Side-Chain Choices in a Minibinder for a SWIM-Type Domain Protein

A surface that mixes hydrocarbon with charge poses a double problem: a binder must cover the nonpolar groups without stranding charged ones away from water. The largely helical site studied here, on a SWIM-type domain-containing protein from Lophotrochozoa, was such a surface. All structures and binding outcomes below were computed predictions, not measurements.

Target sequence: MEDICEKLLKEVERSYGETGKLSDDLLSALNCLFHGTLLSALELVDKSSVTKMTSPSGRTVFQVIGASGAPYLCLANLNYCSCPAYNFSVLKKEEHLMCKHVLAMRLSQAMNRCKKLDVTNEEITSMILSLD

Starting binder sequence: NSHEYIAKLFDLLIELLRLMERGEDKETKKKIEELDKKVDEVYKEAKNSGVIKKFRDQKILESIYEDIKEIIKPFLDIYDRQQ

Backbone model:
């Protein structure tokens, strides 16, 4: 299933890069995989809720601000999020392929909508270590 | 494995979207008609095999199939009217 998600997200990146918009056909394809999670993720994207944090070492961590204003840390290479919905609905119950924060992170990357923040190597190490 | 049918339908969906970008010519319409038949074959095989057990994965299979058919439907309707 991860391969299918990666193919779709690469197609979003390609098409958005060429047209500057997320077509209705791509929205329908995204809905096939993500259903209700898609709307929630798109709201986070529209609010510019995703920040890509990068250190001089080249390490990256993403922050996603939830609807309540709570910050969550996400890792793109693992499709990981620190939120309870990731652990429960994605890992344990396998009801969703991604939580809304991971999907928002991935869509924000594909659509070049991430805020950017440079952080120190010490700061990014502290953030990664906080994820257990 | 159970994800092979979903992957096949998904690849057909991506192929369809790329064909739609090329516009409406005779060759593109023929490829869409061939794709429509292949989609029905893969979907039927997936349903008959019973290998897709998880409700999440069944829902994804149905959603991809329905999306493909909704995209193709205008072409079939236009073609039928021309006859």
């Amino acid at each position: 299933m991860e391969d299918i998600c990666e193919k779709l997200l690469k197609e979003v990146e390609r098409s958005y890069g060429e047209t500057g918009k997320l077509s209705d056909d791509l929205l329908s394809a995204l809905n096939c995989l993500f259903h209700g999670t898609l709307l929630s993720a798109l709201e986070l994207v529209d609010k510019s809720s995703v920040t890509k944090m990068t250190s001089p070492s080249g390490r990256t961590v993403f922050q996603v601000i939830g609807a309540s204003g709570a910050p969550y840390l996400c890792l793109a290479n693992l499709n990981y999020c620190s939120c309870p919905a990731y652990n429960f609905s994605v890992l344990k119950k396998e009801e969703h392929l991604m939580c809304k924060h991971v999907l928002a992170m991935r869509l924000s990357q594909a659509m070049n909508r991430c805020k950017k923040l440079d952080v120190t190597n010490e700061e990014i190490t502290s953030m990664i270590l906080s994820l257990d | 494995n159970s994800h092979e049918y979903i992957a096949k339908l998904f690849d057909l969906l991506i192929e369809l979207l790329r064909l739609m970008e090329r516009g409406e010519d005779k060759e593109t319409k023929k490829k869409i008609e061939e794709l429509d038949k292949k989609v029905d074959e893969v979907y039927k095989e997936a349903k008959n095999s019973g290998v897709i057990k998880k409700f999440r994965d069944q829902k994804i299979l149905e959603s991809i199939y329905e999306d493909i058919k909704e995209i193709i439907k205008p072409f079939l309707d236009i073609y039928d009217r021309q006859q």

The binder's first helix lay along target residues from Met1 to Arg14 and from Asp25 to Ala29. Its third helix faced Ser28 to His35 and the loop from Glu94 to Leu97. Each variant was made from the incumbent, the best design so far, and compared with it.

(1) Phe10→Val replaced a first-helix ring that touched target Ile4 and Leu8. Predicted binding improved greatly, and the variant became the incumbent. Valine kept Ile4 and exchanged Leu8 for Lys7, which binder Asp11 and Ile14 now also leaned against, although some third-helix contacts lapsed. The smaller side chain probably let the first helix settle closer.

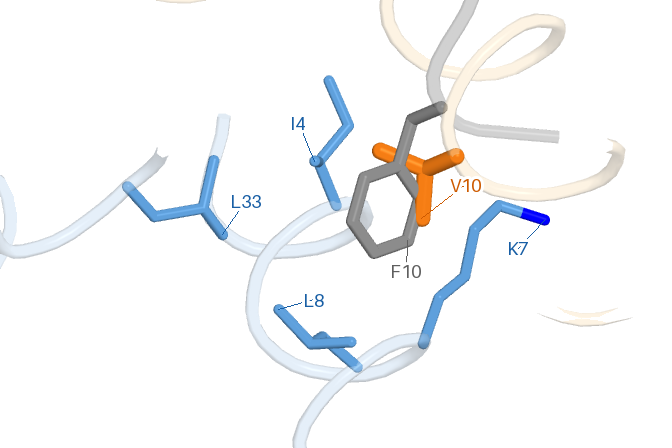
Phe10→Val beside target Ile4, Lys7 and Leu8, with the old side chain gray, the new one orange and target residues blue. Only one of the repeated predictions is pictured each time, with dashes for its possible hydrogen bonds; a bond that most other predictions lack is treated as absent in the text.

(2) Ile6→Gln + Ile60→Val + Ser63→Asn altered both contacting helices. Ile6 had touched target Met1 and Ile4, Ile60 had touched Met1 and Leu97, and Ser63 had met Cys32. The variant was predicted to associate far less readily and was discarded. The complex could not be modelled reliably. Lost nonpolar coverage was a plausible cause, but no single swap could be blamed.

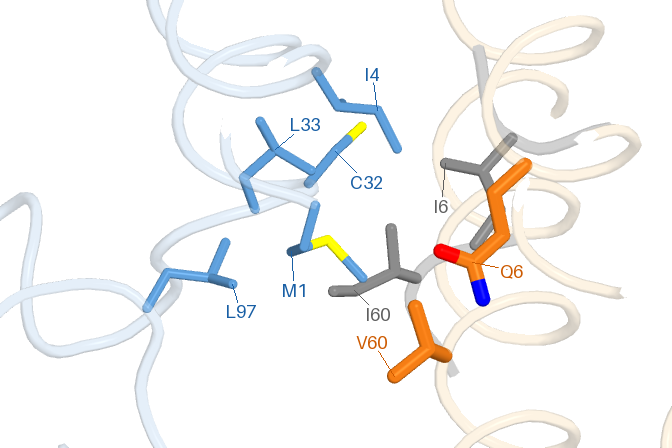
Ile6→Gln and Ile60→Val with target Met1, Ile4, Cys32, Leu33 and Leu97.

(3) Ala7→Leu enlarged a first-helix residue resting on target Ile4. This variant bound less tightly in the prediction and was dropped. Leucine reached both Ile4 and Lys7, while binder Val10 lost both, suggesting that the branched side chain displaced its neighbour.

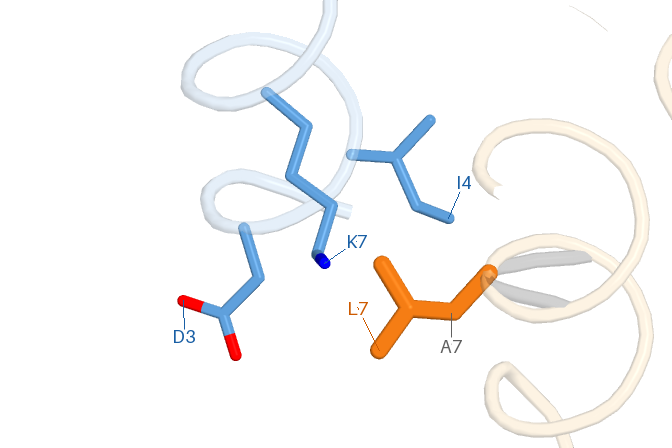
Ala7→Leu with target Asp3, Ile4 and Lys7.

(4) Asp67→Leu removed a third-helix carboxylate that hydrogen-bonded to target Ser28 and lay against Cys32. Next to the incumbent, the variant was predicted to bind better, and it took over. Leucine covered Ser28, Ala29 and Cys32, though binder Val10 slipped off Ile4. This uncharged patch probably suited hydrocarbon better than a carboxylate, which is costly to strip of water.

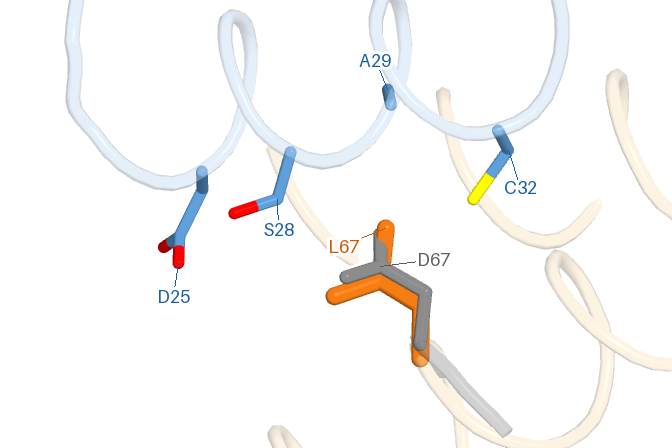
Asp67→Leu with target Asp25, Ser28, Ala29 and Cys32.

(5) Lys59→Arg changed a third-helix residue that then had no persistent partner on the target. The swap seemed to leave predicted affinity intact and was not kept. Arginine only grazed target His35, apparently adding little.

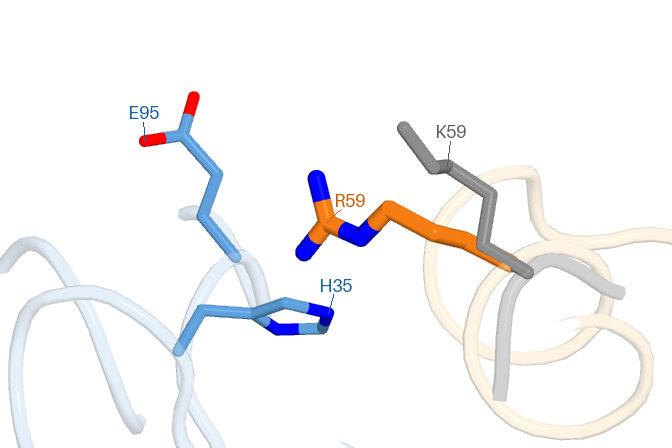
Lys59→Arg with target His35 and Glu95.

(6) Met20→Arg + Ile71→Leu + Ile72→Val combined a first-helix swap with two in the third helix. Of the old residues, only Ile71 had steadily touched the target, at Asp25. Predicted binding improved, and all three swaps were carried forward. Arg20 formed a salt bridge with Asp25, Leu71 merely brushed it, and Val72 remained out of contact. Binder Val10 also regained Ile4. The charge pair was an attractive explanation, but its share was never isolated.

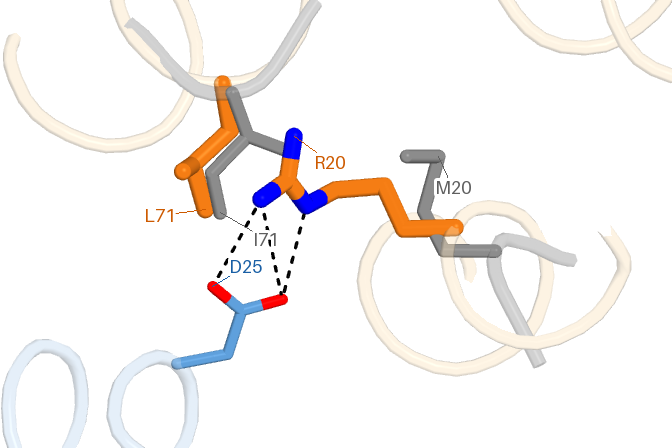
Met20→Arg and Ile71→Leu with target Asp25.

(7) Ile14→Glu put an acid where the first helix lay against target Lys7 and Glu11. Computed binding fell sharply, so the incumbent stood. Glutamate touched Lys7 without forming a salt bridge and lost Glu11, while binder Val10 and Asp11 no longer nestled against Lys7. Isoleucine had probably covered the hydrocarbon stems of these charged target residues, whereas a carboxylate risked repulsion from Glu11.

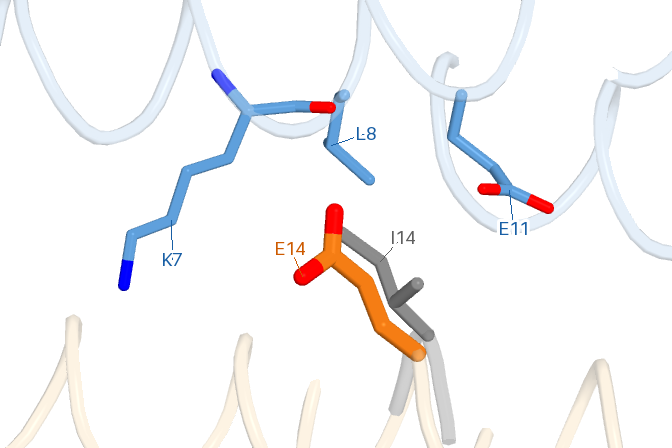
Ile14→Glu with target Lys7, Leu8 and Glu11.

(8) Leu17→Ile moved the branch point of a first-helix side chain touching target Asp25 and Leu26. The variant was expected to associate about as readily as the incumbent and was set aside. Isoleucine kept only Asp25, which binder Leu71 now met more fully, perhaps compensating.

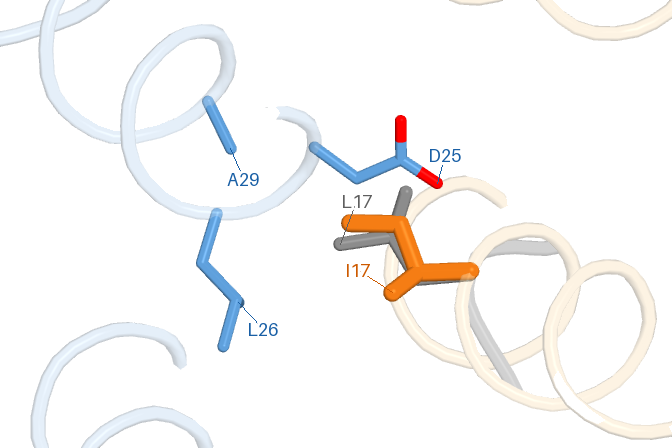
Leu17→Ile with target Asp25, Leu26 and Ala29.

(9) Leu13→Val shortened the first-helix residue lying on target Ala29. The variant bound about as tightly in the model and was not adopted. Valine fell short of the target, while binder Ile64 gained Leu33. The lost contact was apparently dispensable or offset.

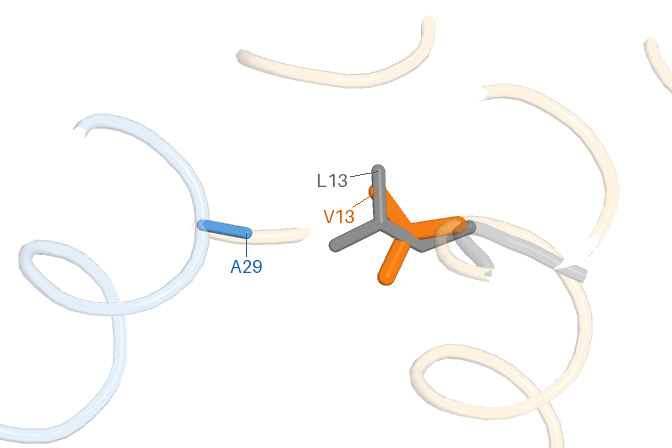
Leu13→Val with target Ala29.

(10) His3→Arg lengthened a residue near the start of the first helix, beside target Met1. The variant was predicted to bind equally well, and histidine stayed. Arginine retained Met1 and added a salt bridge to Asp3. At the edge of the site, competition from water may have cancelled that gain.

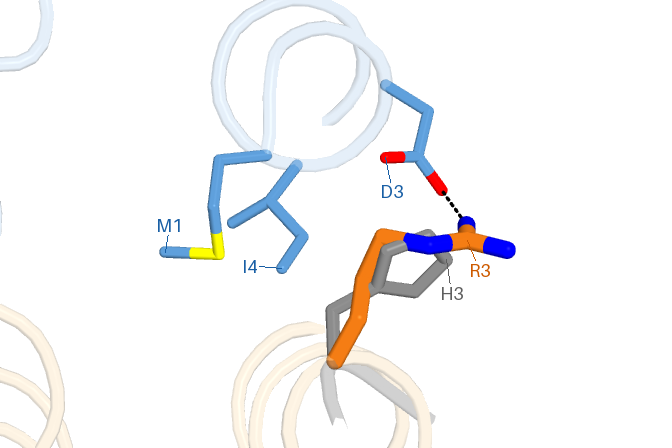
His3→Arg with target Met1, Asp3 and Ile4.

(11) Ile64→Thr introduced a hydroxyl where the third helix touched target Cys32. Modelled affinity appeared intact, and the swap was not retained. Threonine only skimmed Cys32 and Leu33, while binder Ser63 gained a hydrogen bond to His35, possibly balancing the looser fit.

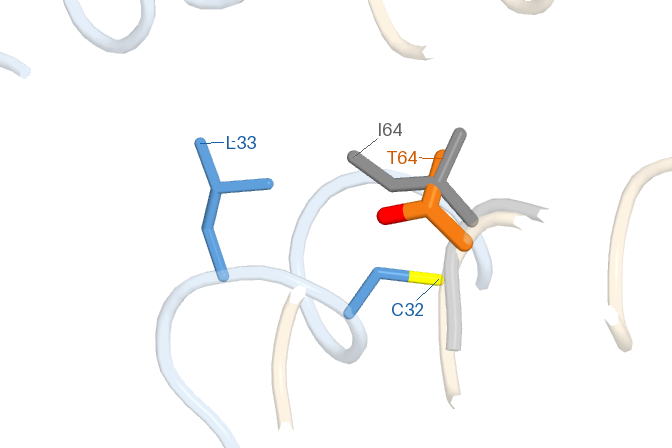
Ile64→Thr with target Cys32 and Leu33.

(12) Ala7→Glu revisited the first-helix position over target Ile4. Predicted binding held, and alanine remained. Glutamate kept Ile4 and formed a salt bridge with Lys7, which binder Val10 ceased to touch. Unlike leucine, it left Val10 on Ile4 and offered a complementary charge, which may explain why its extra length was tolerated.

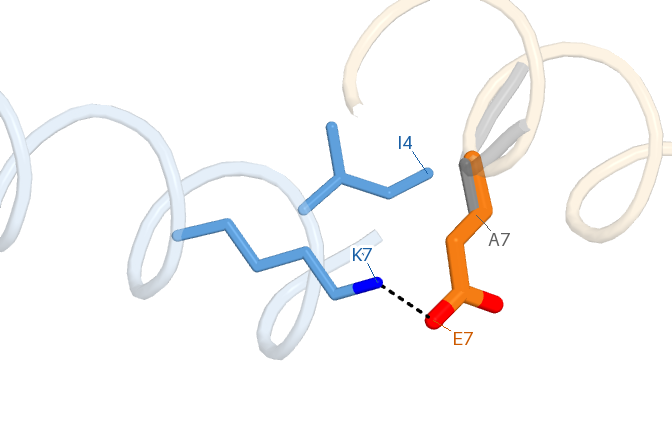
Ala7→Glu with target Ile4 and Lys7.

(13) Lys59→Ser truncated a third-helix residue that by now rested on target His35. Computed binding was essentially unchanged, and lysine was kept. Serine scarcely reached His35. Together with the arginine result, this suggested that the position contributed little.

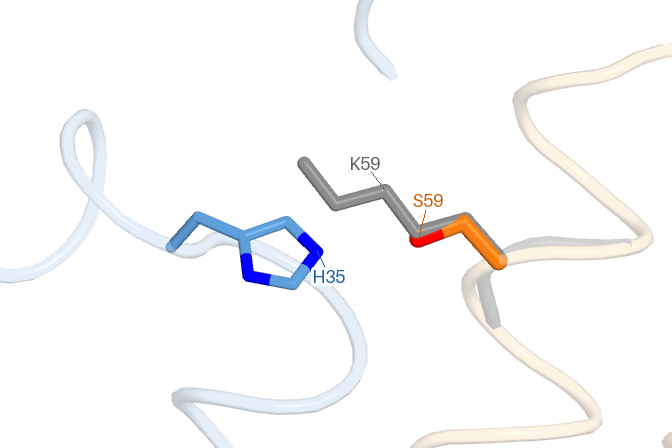
Lys59→Ser with target His35.

(14) Ile60→Val, this time alone, trimmed the third-helix residue touching target Leu33 and Leu97. The variant was predicted to associate as readily as the incumbent, which stayed. Valine gave up both leucines for Met1, seemingly an even trade. This pointed toward the other swaps, or the combination, in variant 2, although the background had since changed.

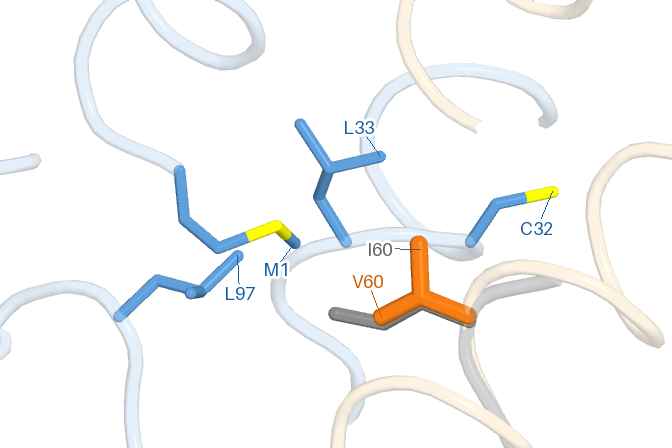
Ile60→Val with target Met1, Cys32, Leu33 and Leu97.

(15) Glu21→Val removed a first-helix acid that paired with target Arg14 but also lay near Glu11. The variant was expected to bind about as tightly and was not pursued. Valine made no lasting contact, so the lost attraction and the relieved repulsion may have cancelled.

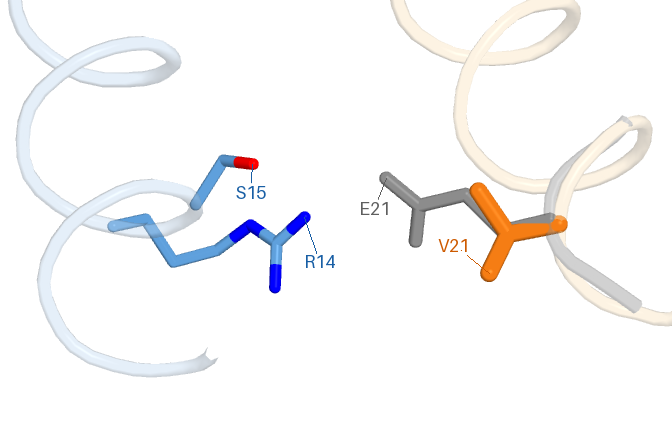
Glu21→Val with target Arg14 and Ser15.

(16) Ile6→Pro placed a backbone-constraining ring early in the first helix, where isoleucine touched target Met1 and Ile4. The variant bound equally well in the prediction, leaving the incumbent in place. Proline kept only Met1, and binder Ala7 lost Ile4, while Ile60 gained Met1. The contacts did not clearly explain this tolerance.

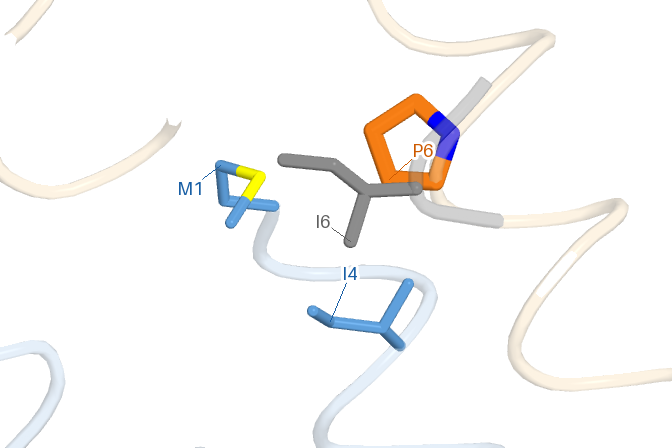
Ile6→Pro with target Met1 and Ile4.

The best design was therefore variant 6, carrying Phe10→Val + Met20→Arg + Asp67→Leu + Ile71→Leu + Ile72→Val. Its interface was modelled with confidence, and it was predicted to bind far better than the starting design.

Final binder sequence: NSHEYIAKLVDLLIELLRLRERGEDKETKKKIEELDKKVDEVYKEAKNSGVIKKFRDQKILESIYELIKELVKPFLDIYDRQQ

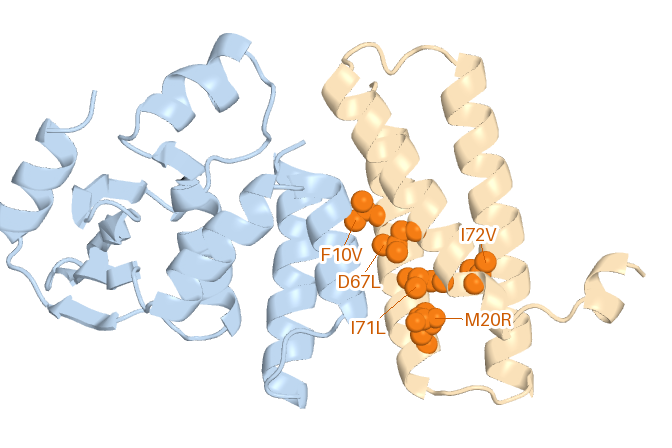
The final complex, with the target pale blue, the binder pale orange and side chains differing from the start as orange spheres.

The predictions favored well-fitted aliphatic side chains at three binder positions: a compact valine at 10 against target Ile4 and Lys7, isoleucine at 14 across Lys7 and Glu11, and leucine at 67 over Ser28, Ala29 and Cys32. Arginine at 20, facing target Asp25, was favored only as part of a combination. Binder Asp11, Arg18 and Lys54 formed salt bridges with target Lys7, Glu11 and Glu94 respectively, and Arg56 engaged the Glu94 to Leu97 loop, but these were never varied.

Binder positions 3, 6, 13, 17, 21, 59, 60 and 64 accepted the single swaps tried, and added salt bridges at 3 or 7 brought no predicted gain. The predictions argued against phenylalanine at 10, leucine at 7, an acid at 14 or 67, and the combined swaps at 6, 60 and 63. Overall, they favored snug hydrocarbon contact, even across the stems of the target's charged residues, with binder charges placed where they could find an opposite partner.